# Variants of a minibinder against a Photobacterium FHA domain-containing protein

The target is an FHA domain-containing protein from Photobacterium.

Target sequence: MKVELMIVNDQYFELSYPLKNEFSIEGGTIGSNVHCDWCLNDNRWKLKDIHCYISFENDMFYITDFSDQIYINESLVAIGFDITVRLNKNDILYIGPYVIKVSFLNS

Starting minibinder: SELQRAKREFNRALRAAYASLIRQAGGNSALTDQVFSMVKAAKETKRKVESLGGNEAAQIAVLREQTRIFREQLREAKRQ

The two are predicted to dock like this:
Amino acid sequence: MKVELMIVNDQYFELSYPLKNEFSIEGGTIGSNVHCDWCLNDNRWKLKDIHCYISFENDMFYITDFSDQIYINESLVAIGFDITVRLNKNDILYIGPYVIKVSFLNS
Amino acid sequence: SELQRAKREFNRALRAAYASLIRQAGGNSALTDQVFSMVKAAKETKRKVESLGGNEAAQIAVLREQTRIFREQLREAKRQ
């Protein structure tokens, strides 16, 4: 079971990194640090070293915000530092300048 | 079940340690390195638990030992 996060506004960027990343039930980190599972590092738009992370619990995927700057769907307020929300199919995440679509994959 | 409880305690301890260390890190490379070391340890633990499918006693033991380690790391972080 995997979740896919895909940048869907790539027309605004000259990306040298993958437009998408898959997270297994092991989860993973997203941020500007090279050791993140999905390293999104851009000189013009710097995410936190560890901006957020993806986790799996009780057969569901979650995102935990460590930036206080991630927005989900139509929310006008950030998820919030150390706040965890469940990911659903077709959720839209706003992480830095990136608009990211959530999909689920069976492997 | 006891296994489900061990998994919940593991996840809770991991999240608490992450949050404490990330809150303190603020560009500190040693604390950031510690977070990534914990990420690696958590992934290795999950892989080991999965490989021990059918042996719940072993799965619980692995989870509880790593939970103890994460709780110790959290206590150390709070002393800083």

Every structure and effect described here is a computational prediction, not a measurement.

## 1. T32I

The first mutation is T32I, in the binder's helix 2, where the threonine only grazes the target's N33, D49 and I50. This mutant is predicted to bind far more strongly than the starting design. The isoleucine settles against target D49 and I50, and binder F36 picks up target T29. Trading a hydroxyl for more hydrocarbon probably gives the target's I50 a better partner. The mutant becomes the parent, the design on which further mutations are made.

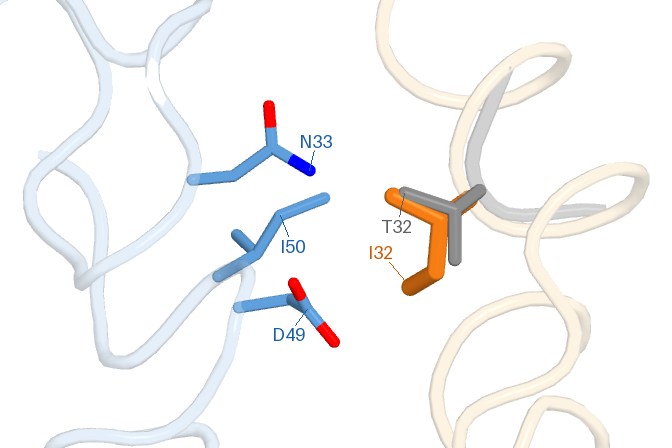
T32I, with the old side chain in gray, the new one in orange, and target residues N33, D49 and I50 in blue. Here and below, any dashes link polar atoms that lie close in one sampled model; the text goes by what most predictions agree on, which may be fewer bonds.

## 2. N11A and F36S

N11A trims a helix 1 residue lying against target E57, while F36S removes a helix 2 ring that contacts target T29, N33, H35, C36 and I50. With both, predicted binding comes out far weaker than for the parent. The binder shifts: its S36 hydrogen-bonds to target N33, its A11 meets target E26 and makes a backbone hydrogen bond to target Y53, and its I32 loses its packing. I suspect the missing ring, though the mutations are not tested apart. Neither is kept.

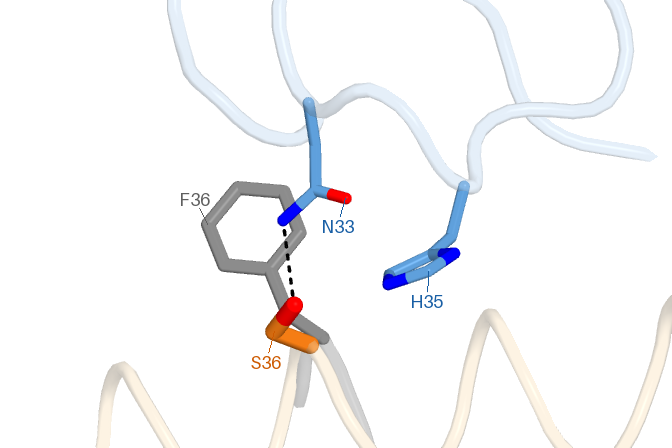
F36S near target N33 and H35, with the old binder laid onto the new pose.

## 3. K43R and K46R

Two helix 2 lysines become arginines. In the parent, K43 forms a salt bridge with target D37, and K46 hydrogen-bonds to the backbone of target E26. For this pair, the model expects binding to fall sharply. The mutant cannot be placed reliably on the target, so there are no contacts to explain the loss. Conserving charge is apparently not enough, and both lysines stay.

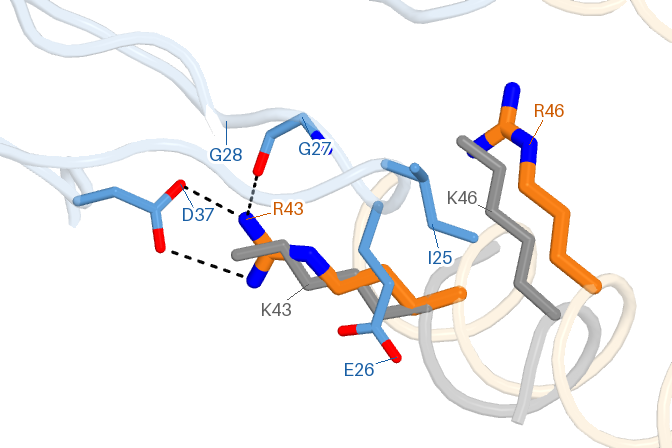
K43R and K46R, with target I25, E26, G27, G28 and D37.

## 4. V39F

V39F enlarges a helix 2 valine that just brushes target T29. The mutant is expected to bind much more weakly than the parent. The new ring rests on target G28, a strand glycine with only backbone to offer. It may be that the ring finds no comfortable seat among this parent's side chains, and the mutant is set aside.

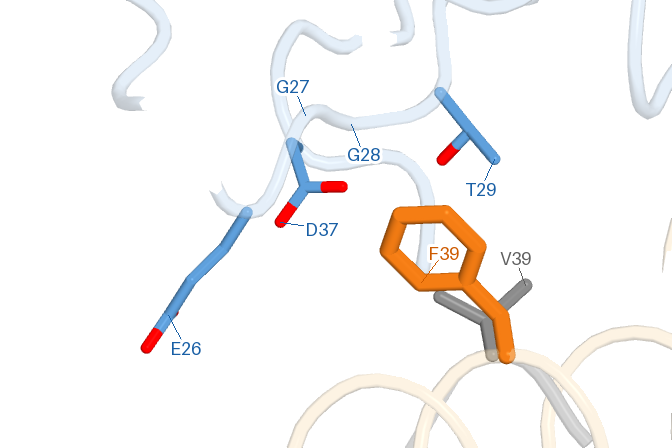
V39F, with target E26, G27, G28, T29 and D37.

## 5. Y18V

Y18V replaces a helix 1 tyrosine that leans on the target's Y53. With valine, computed binding comes out far stronger than for the parent. V18 contacts target F66, and binder V39 now reaches target Y53, although binder N11 stops packing against target E57. The smaller side chain likely lets both helices fit better around these aromatic rings. This is the new parent.

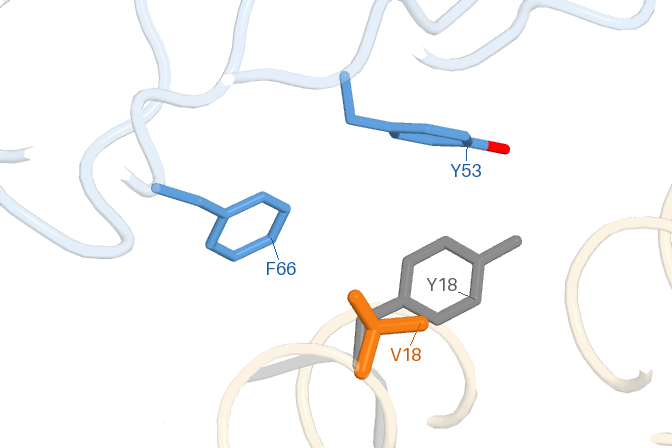
Y18V beside target Y53 and F66.

## 6. S29A

S29A removes a hydroxyl from a helix 2 residue with no persistent target contact. The model expects binding to hold. The alanine does not engage the target either, which probably explains the indifference, and the parent keeps its serine.

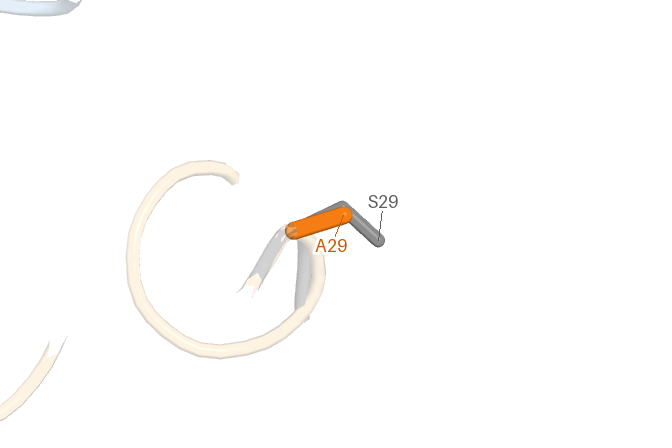
S29A, with no target residue close enough to draw.

## 7. L14Y and R15K

Both mutations lie in helix 1, where L14 skims target Y53 and R15 lightly touches target T64, D82 and T84. The double mutant is predicted to bind more weakly than the parent. Yet Y14 packs against target Y53, K15 forms a salt bridge with target E57, and binder R23 forms another with target D82. Binder V39 loses its hold on target Y53, which may outweigh those gains, but the contacts give no clear answer. The parent stands.

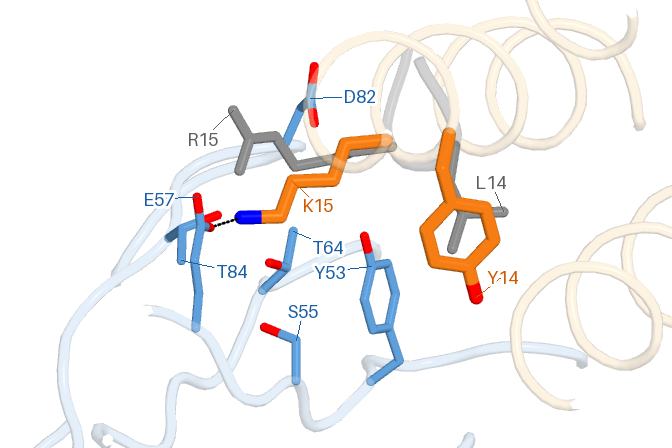
L14Y and R15K, with target Y53, S55, E57, T64, D82 and T84.

## 8. K43T

K43T shortens the helix 2 lysine that lies along target E26 and pairs with target D37. With threonine, predicted binding comes out far weaker. The contact with E26 survives, but the salt bridge is gone, suggesting that the lysine's value lies in delivering a positive charge to D37. K43 is retained.

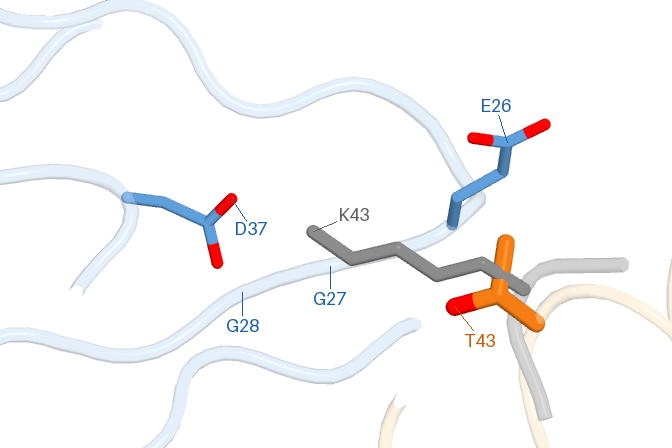
K43T, with target E26, G27, G28 and D37.

## 9. R8Y

R8Y changes a helix 1 arginine in glancing contact with target E57. Here binding is expected to stay about level. The tyrosine is just as peripheral, and although binder N11 regains its packing against target E57, that seems to count for little. The mutation is not carried forward.

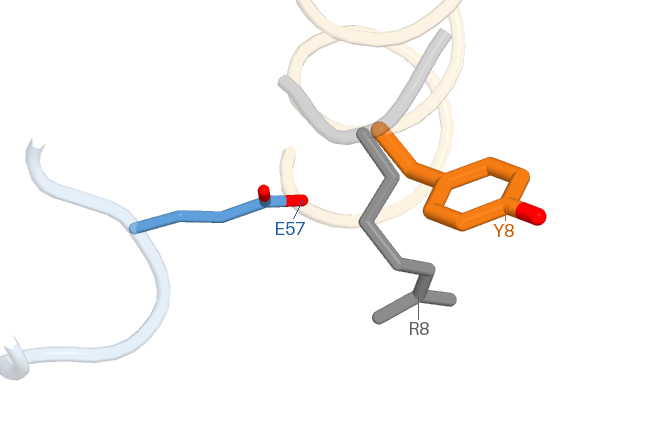
R8Y near target E57.

## 10. E56P

E56P puts proline into helix 3, at a glutamate that makes no lasting contact with the target. The mutant is predicted to bind on par with the parent. The proline also stays out of the interface. Proline often disrupts helices, but this position appears to tolerate it, and with nothing gained the parent is unchanged.

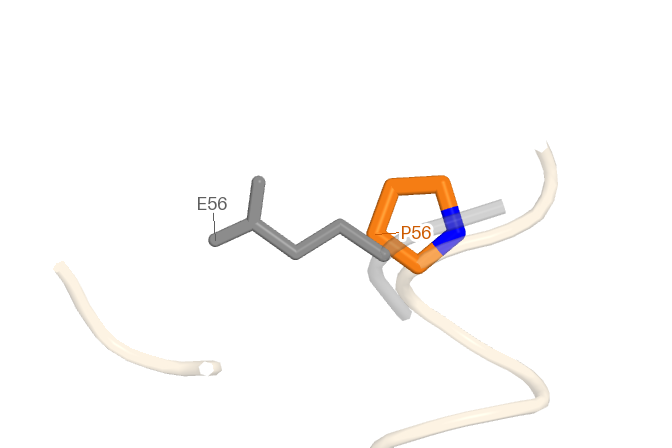
E56P, with no target residue near enough to show.

## 11. V35I and K46R

In helix 2, V35 sits against target I50, while K46 in the current parent only grazes target I25 and E26. With V35I and K46R together, modelled binding comes out weaker. R46 packs against target E26 and hydrogen-bonds to its backbone and to target Y53. I35 still contacts target I50, but binder I32 no longer does. The extra methyl may crowd out a useful neighbour, though the arginine could also be responsible. Both mutations are dropped.

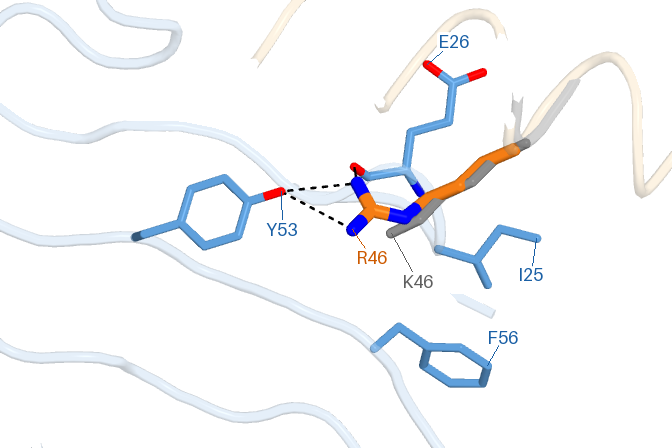
K46R, with target I25, E26, Y53 and F56.

## 12. R47N

R47N replaces a helix 2 arginine that both rests on target E26 and forms a salt bridge with it. The model expects binding to fall. Asparagine manages a hydrogen bond to E26, while binder N11 loses its own to target E57. A short neutral amide is probably a poor substitute for a long cation at this acidic loop, so R47 stays.

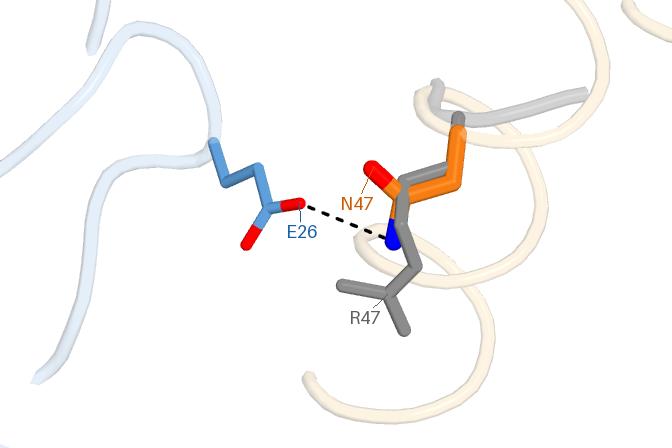
R47N beside target E26.

## 13. A19W and R47H

A19W enlarges a helix 1 alanine that abuts target D82, and R47H replaces the arginine paired with target E26. This mutant is expected to bind far more weakly than the parent. The tryptophan spreads over target F66, F81 and D82, but binder I22 and R23 both lose target F81, and H47 scarcely reaches target E26. Displaced packing and the lost salt bridge plausibly both contribute. Neither mutation is kept.

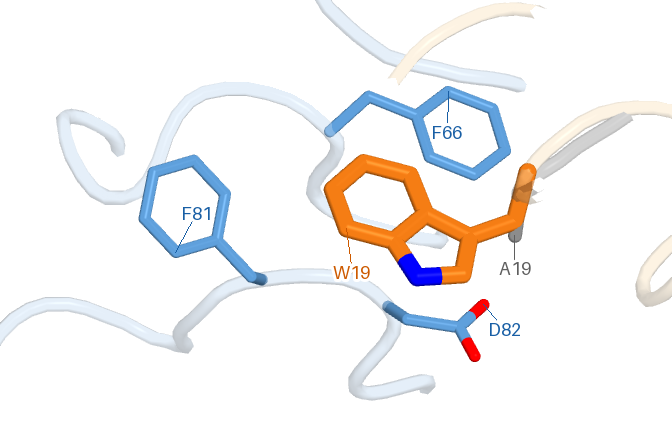
A19W, with target F66, F81 and D82.

## 14. N11R

N11R changes the helix 1 asparagine that hydrogen-bonds to target E57 in this parent. With arginine, predicted binding comes out much weaker. One might expect a salt bridge, but R11 merely lies against the glutamate. It seems to add bulk and charge without finding a polar interaction, and the mutant is discarded.

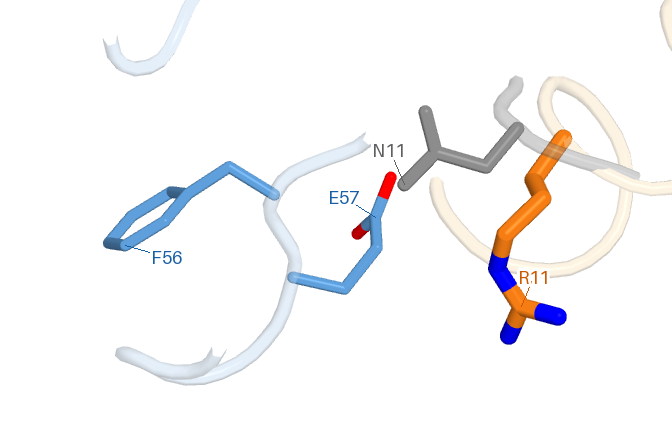
N11R, with target F56 and E57.

## 15. N11E and V39F

N11E alters the same hydrogen-bond partner of target E57, and V39F replaces a valine that now contacts target T29 and Y53. For the pair, the model expects binding to rise. E11 hydrogen-bonds to target Y53, and F39 packs against target T29 and Y53. Binder L14 and R15 also close in on that tyrosine and binder R8 meets target E57, while binder F36 gives up target T29.

V39F was strongly unfavourable in mutant 4, when the binder still had Y18. Valine at 18 may have made room for the ring, or E11 may supply the gain; no mutant separates these possibilities. Both mutations pass into the new parent.

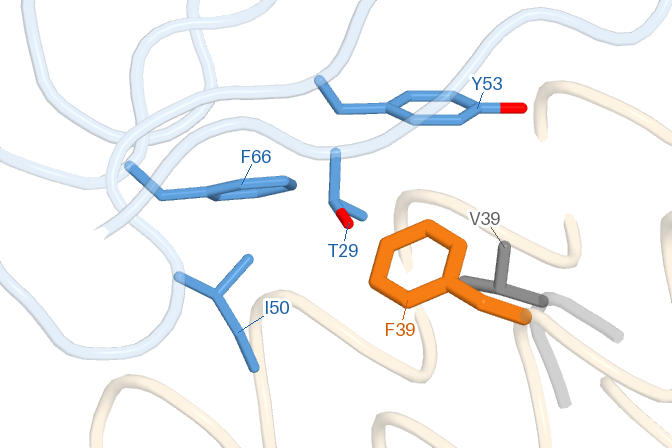
V39F, with target T29, I50, Y53 and F66.

## 16. V18Y

V18Y restores the original tyrosine in helix 1, where the valine contacts target F66. The mutant is predicted to bind far more weakly than the parent. Y18 touches both Y53 and F66 of the target, and binder R15 gains a salt bridge to target D82. However, binder E11 and L14 lose target Y53, and binder R8 loses target E57. Together with mutant 5, this suggests that a large ring here obstructs its neighbours' approach to Y53. The valine stays.

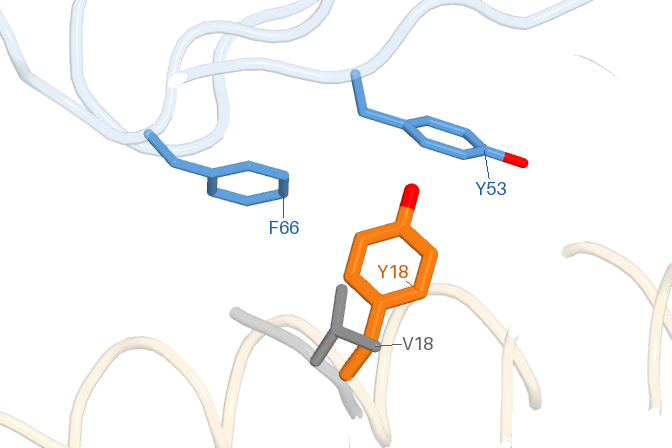
V18Y beside target Y53 and F66.

## 17. E11D and A19S

In helix 1, E11D shortens the glutamate bonded to target Y53, and A19S adds a hydroxyl to the alanine tucked against target F81 and D82. With both, computed binding comes out weaker. D11 loses the hydrogen bond and sits near the like charge of target E57, and binder L14 and R15 come away from target Y53. S19 hydrogen-bonds to target D82 but no longer packs against target F81. Shorter reach, repulsion and lost nonpolar contact could each play a part, and the parent is retained.

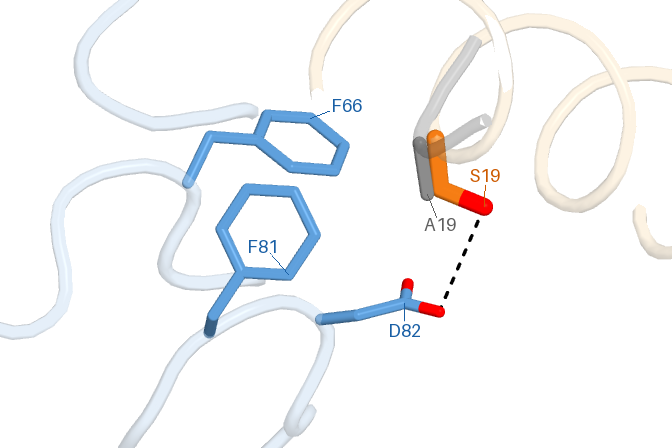
A19S, with target F66, F81 and D82.

## What this target wants from a binder

The best design overall is mutant 15, carrying N11E, Y18V, T32I and V39F. Its interface is modelled with confidence, and it is predicted to bind far more strongly than the start.

Final sequence: SELQRAKREFERALRAAVASLIRQAGGNSALIDQVFSMFKAAKETKRKVESLGGNEAAQIAVLREQTRIFREQLREAKRQ

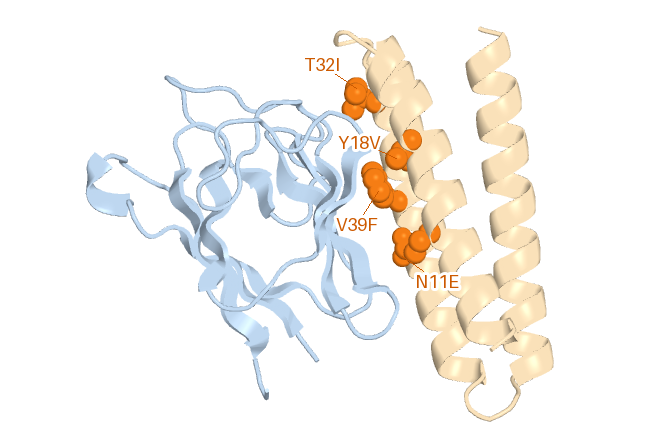
The final complex, with the target in pale blue, the binder in pale orange, and side chains that differ from the start as orange spheres.

The predictions favor hydrophobic cover for the target's I50, supplied by binder I22, I32, V35 and F36, with the F36 ring extending over target N33, H35 and C36. Facing target F66, F81 and D82, they favor compact nonpolar residues, valine at binder position 18 and alanine at 19, alongside I22 and R23. The target's Y53 is best surrounded from both helices, with packing from binder L14, R15 and F39 and hydrogen bonds from binder E11 and K46. E11 and F39 are supported only as a pair, in a binder that has V18.

The target's acidic loops call for long positive side chains on helix 2: lysine at 43 for target D37 and arginine at 47 for target E26. Binder positions 8, 29 and 56 are indifferent to the substitutions tried.

On the binder, the predictions argue against tyrosine at 18, arginine at 11, and short neutral residues at 43 or 47. Less certainly, since each came with another mutation, they also disfavor serine at 36, tryptophan or serine at 19, aspartate at 11, and arginine in place of the lysines at 43 and 46. Extra contacts from a larger side chain tend not to pay when its neighbours lose theirs.